The surface this binder covers on its target, a probable inactive acireductone dioxygenase from Chromadorea, is largely acidic. It runs along a helix and into the following loop, with a tyrosine-bearing loop from near the start of the chain alongside. Every structure and binding effect described here comes from computation, with nothing measured.

The target sequence is: MVQIWQMEAYPCGDPRLPHHLFPPKMINPDELAKRTGTLYWKLDVSDQIGLSKRLTLLKKERSFKREDVFTLDAETTANFQDKIEELFEESCIAEDQARMIIDGCAYYDVEDKDGNWVRILCENGDLILIPAHTNFRFTTTPKNFVKMRRFFKDTENNTD

The starting design, a minibinder of 81 residues, is: MNPLEFVRSLSREERERLLAFLEEAERERLEARRSGESLRAFQSRLAARGGIIEGFAYLNLNEIRYLRRIVREEIERLDAQ

From the binder's second helix, R29 forms salt bridges with target E86 and E89, while R33 pairs with E89 and hydrogen bonds to the backbone of E90. From its third helix, L39 lies against target E85, E86 and E89, and R40 pairs with D82 and E85. Binder N60, in a loop, and L61, N62, R65 and Y66, in the fourth helix, cover target F88 through E90 and reach Y10. Each candidate is made from the baseline, the best design so far, and compared with it.

How does a candidate with R to K at position 33, S to K at 38, N to Y at 62 and R to N at 65 compare with the baseline in predicted affinity? It falls short. No reliable placement on the target emerges, so its contacts are unknown. In the baseline, binder R33 and R65 pair with target E89 and E90, N62 hydrogen bonds to the backbone of F88 and E90, and loop residue S38 only grazes E86. Several polar contacts are at risk together, and no single replacement can be blamed.

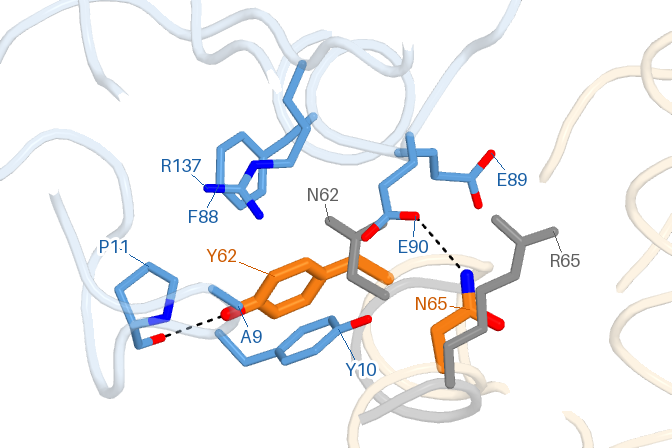
N to Y at position 62 and R to N at 65 near target F88, E89 and E90, with old side chains gray, new ones orange and target residues blue. In every panel, a dashed line is a polar contact in that particular model; the text follows the consensus of the predictions, so the two can differ.

If we swap in E to S at position 37, L to Y at 61, N to R at 62 and E to S at 63, does the binder hold on any differently? Yes, it is predicted to lose hold, and its position becomes uncertain. Binder E37 and E63 only brush target E86 and Y10, whereas L61 and N62 sit directly against E89. Larger side chains there may crowd the target loop, though the effects cannot be separated.

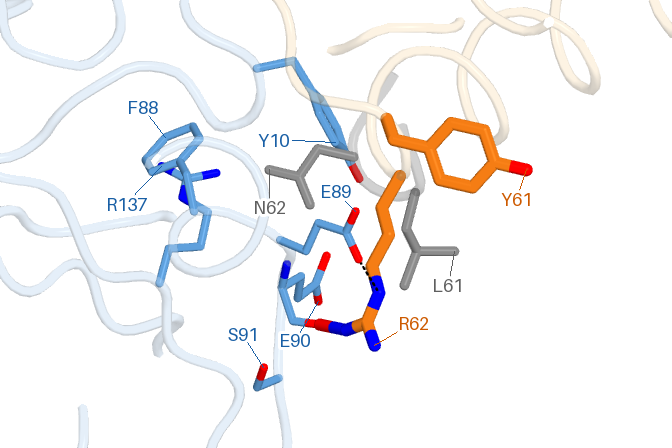
N to R at position 62 and L to Y at 61 beside target F88, E89 and E90.

Does E to D at position 63 do anything to binding? Yes, it greatly strengthens predicted binding, and this candidate becomes the baseline. In the binder's fourth helix, E63 hardly reaches target Y10, but D63 rests against it and forms a hydrogen bond. The charge is unchanged and the side chain is one carbon shorter, so a closer fit to the tyrosine is the likely explanation.

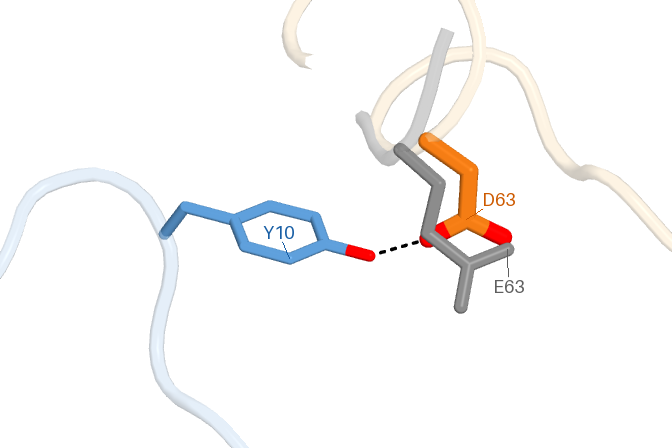
E to D at position 63 next to target Y10.

Does R to Y at position 40 hurt or help? It hurts badly in the prediction, leaving no dependable binding arrangement. Binder R40, in the third helix, forms a salt bridge with target D82. Tyrosine can donate a hydrogen bond but has no positive charge, which suggests that the charge pairing matters.

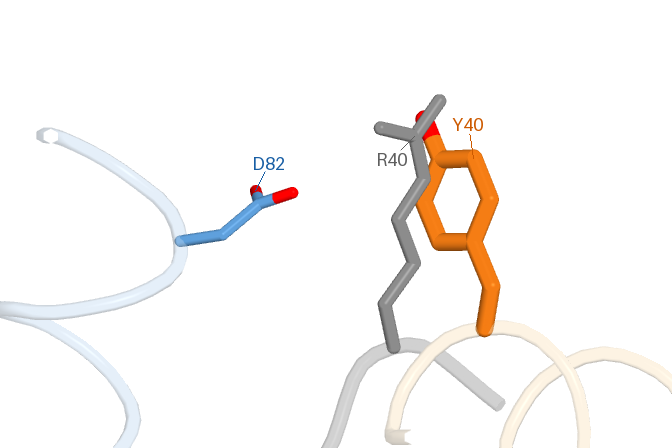
R to Y at position 40 near target D82, with the candidate laid onto the earlier design's pose.

Where does a candidate with R to E at position 40 and Y to F at 66 stand against the baseline? Its computed affinity is far lower, and it sits differently on the target. Binder E40 makes no lasting contact where R40 paired with D82. Binder Y66 touched target Y10, while F66 in the altered arrangement lies against Y10, P11, C12 and F88. A negative charge facing an acidic helix is the likelier culprit, and the wider aromatic contact evidently does not make up the loss.

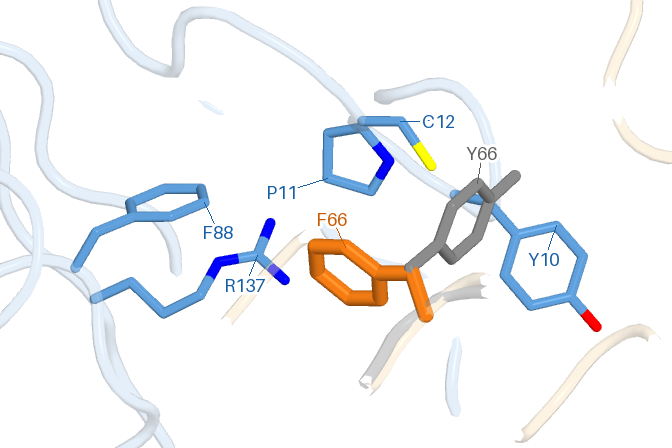
Y to F at position 66 among target Y10, P11, C12 and F88, with the old binder laid onto the new pose.

With N to Y at position 62 alone, does the binder's grip change? Yes, the modelled grip is much weaker, with no trustworthy placement. Binder N62 nestles against target E89 and hydrogen bonds to the backbone on either side, at F88 and E90. A small amide suits such close work, and a bulky ring probably cannot reproduce that geometry.

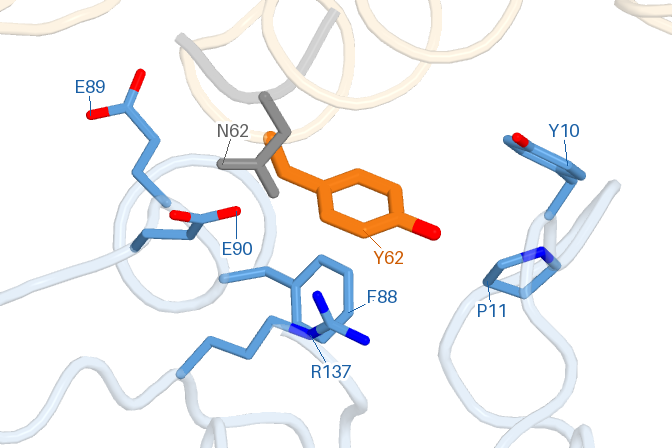
N to Y at position 62 beside target F88, E89 and E90.

Do E to R at position 37 and L to P at 61 have any effect on binding? Yes, they are predicted to weaken it sharply, and the complex is poorly defined. Binder E37 has only a marginal contact with target E86, but L61 leans on E89 and hydrogen bonds to it through its own backbone. Proline lacks a backbone NH and restricts the chain, so it could disrupt that bond, although it is not tested alone.

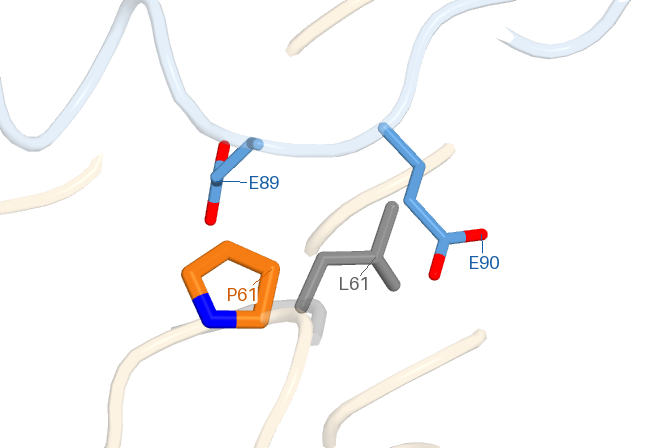
L to P at position 61 near target E89 and E90, with the candidate laid onto the earlier design's pose.

Is the binder helped or hurt by E to K at position 37 with S to E at 38? It is hurt severely by the computed measure, and has no clear placement. Both original loop residues only skim target E86, so their contacts explain little. The acid at 38 might repel E86, or the pair might reshape the loop leading into the third helix.

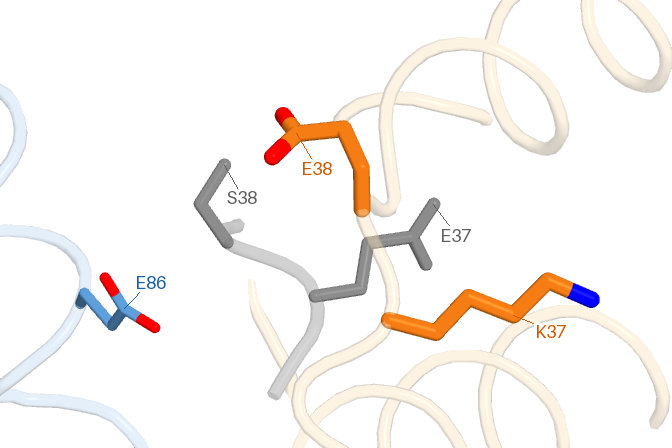
S to E at position 38 and E to K at 37 near target E86, with the candidate laid onto the earlier design's pose.

How does N to V at position 60 with L to Y at 61 measure up in expected affinity? It falls well below the baseline, with no convincing arrangement on the target. Binder N60 and L61 both press on target E89 where the fourth helix begins. Asparagine often stabilizes the start of a helix, which valine does poorly, and tyrosine adds bulk. Either could disturb the backbone hydrogen bond to E89.

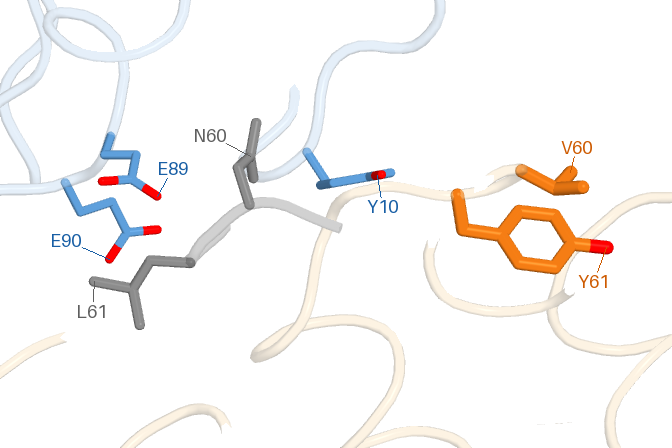
L to Y at position 61 and N to V at 60 near target E89 and E90, with the candidate laid onto the earlier design's pose.

If we introduce L to T at position 39 and I to P at 53, does the hold on the target change? Yes, much of the predicted hold is lost, along with any firm placement. Binder L39 spans target E85, E86 and E89, whose side chains offer nonpolar stems beneath their charged tips. Threonine may be too short to cover them. Binder I53 has no regular target contact, but proline could alter its loop.

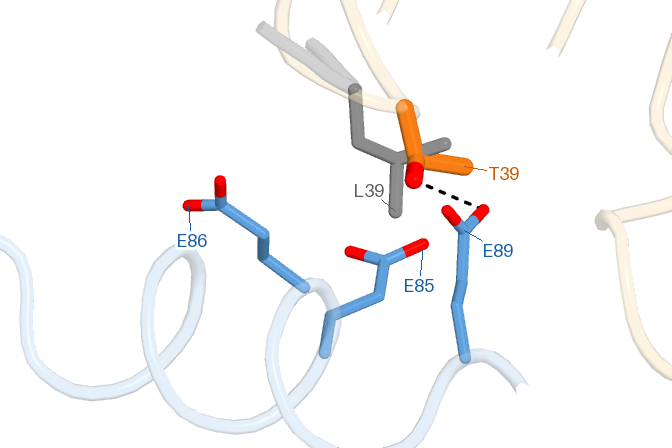
L to T at position 39 facing target E85, E86 and E89.

Do L to S at position 39, N to V at 60, N to R at 62 and I to W at 64 affect binding? Yes, modelled binding drops steeply, and the position of the binder is unresolved. The original L39, N60 and N62 all touch target E89, while I64 makes no consistent contact. The cause cannot be assigned, but placing another arginine near the acids is evidently not enough to offset the damage.

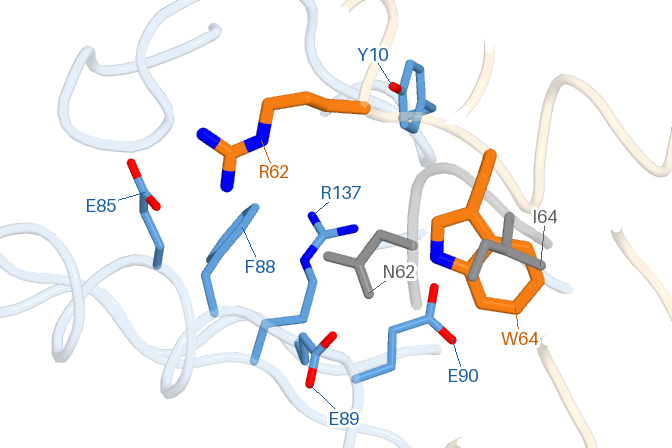
N to R at position 62 and I to W at 64 near target F88, E89 and E90, with the candidate laid onto the earlier design's pose.

Does R to F at position 65 help or hurt? Neither, as predicted binding is about the same, and the baseline keeps R65. That arginine, in the fourth helix, forms a salt bridge with target E90, and F65 lies against the same residue. Either the packing compensates for the lost charge pair or this bridge contributes little.

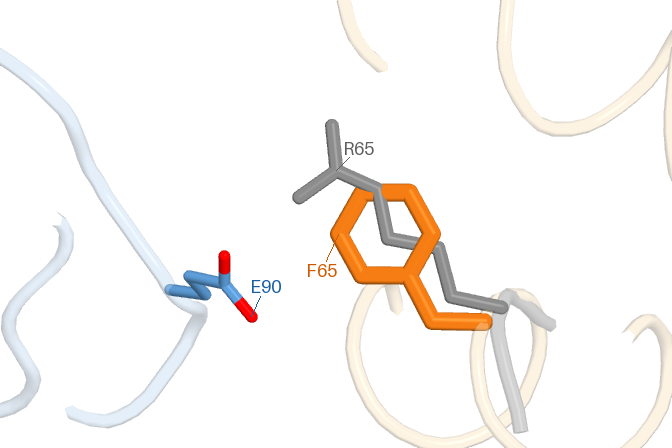
R to F at position 65 beside target E90.

How does the affinity compare after A to E at position 41, S to L at 44, F to M at 56 and N to D at 62? It is predicted to be far poorer, with no reliable placement. Of the original binder residues, only N62 consistently touches the target. Aspartate keeps its size but cannot donate side-chain hydrogen bonds to backbone carbonyls, and it brings negative charge close to E89 and E90. That is a plausible cause, though the other replacements may contribute.

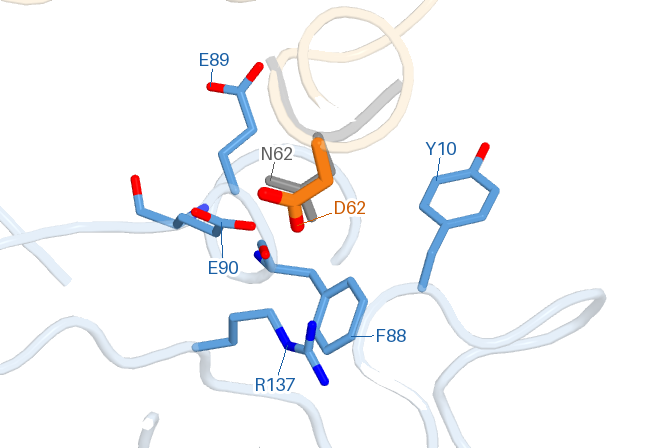
N to D at position 62 near target F88, E89 and E90, with the candidate laid onto the earlier design's pose.

If we swap in R to F at position 40, does the binder hold on differently? Yes, it is expected to hold far less well, and no clear arrangement emerges. Phenylalanine cannot replace the salt bridge to target D82. Tyrosine and glutamate also fare poorly here, and the missing positive charge is a reasonable explanation for all three.

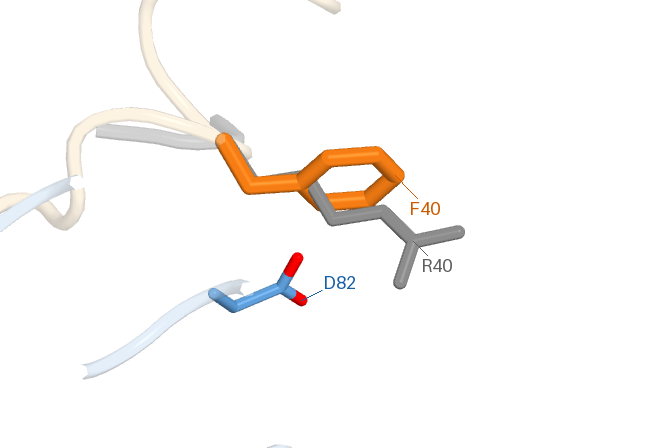
R to F at position 40 near target D82, with the candidate laid onto the earlier design's pose.

Do L to I at position 61, D to M at 63, Y to F at 66 and E to R at 73 do anything to binding? Yes, they strengthen it in the prediction, and all four enter the baseline. Binder I61 retains the packing and backbone hydrogen bond at target E89. Binder M63 gives up the hydrogen bond to Y10 but stays against it, so that bond appears dispensable. Binder F66 touches A9 as well as Y10, while position 73 has no lasting contact before or after. Better nonpolar coverage around Y10 may be responsible, but no replacement is isolated.

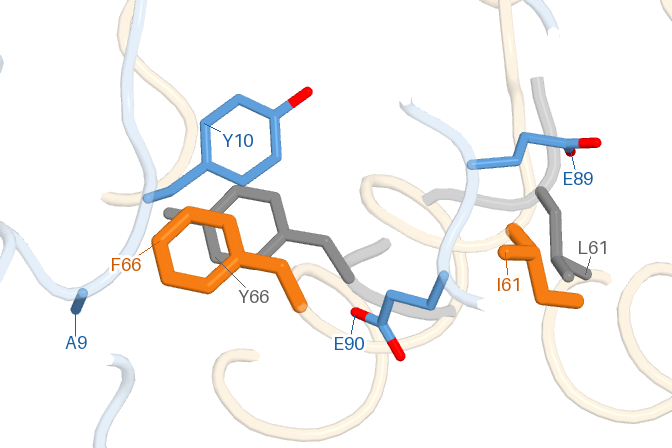
L to I at position 61 and Y to F at 66 near target A9, Y10, E89 and E90.

Do S to R at position 44 and I to A at 70 hurt or help? They help predicted binding, and both are carried forward. Neither position, in the third and fourth helices respectively, touches the target steadily before or after, so the contacts do not explain the gain. Longer-range attraction to the acidic surface or an adjustment within the binder is possible.

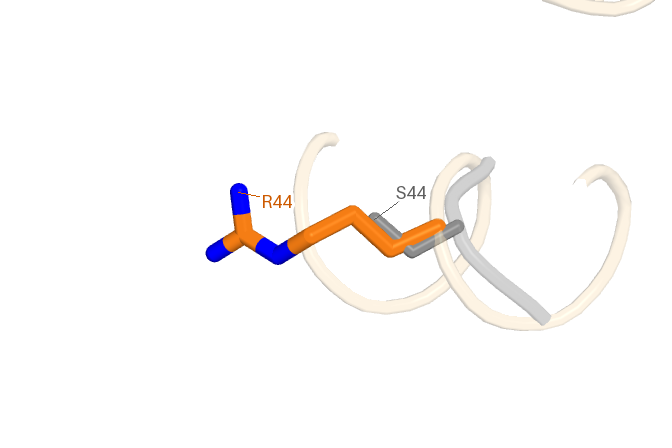
S to R at position 44, with no target residue close enough to be drawn.

This last candidate is the best overall, with a confidently modelled interface and predicted binding far better than the start. It differs from the starting design by R44, I61, M63, F66, A70 and R73.

Its sequence is: MNPLEFVRSLSREERERLLAFLEEAERERLEARRSGESLRAFQRRLAARGGIIEGFAYLNINMIRFLRRAVRREIERLDAQ

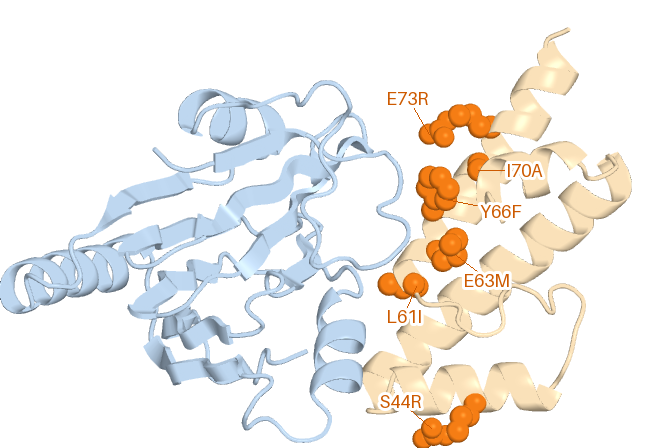
The whole final complex, with the target pale blue, the binder pale orange and side chains that differ from the start as orange spheres.

For this target, the predictions favor positive charge facing the acidic helix and loop, most clearly binder R40 opposite target D82 and E85. Binder R29 and R33 pair with E89, though neither is tested alone, and position 65 accepts arginine or phenylalanine against E90. They also favor a close fit around target E89, with leucine at binder position 39, asparagine at 60, leucine or isoleucine at 61, and the small amide of N62 bonding to the target backbone. Near target A9 and Y10, they favor a side chain at 63 that rests on the tyrosine, such as aspartate or methionine, and an aromatic ring at 66. The clearest things to avoid are aromatic or acidic residues at 40 and tyrosine at 62. On evidence from combined replacements only, the predictions also discourage a charged residue at 62, proline or tyrosine at 61, small polar residues at 39, and new charges at 37 and 38.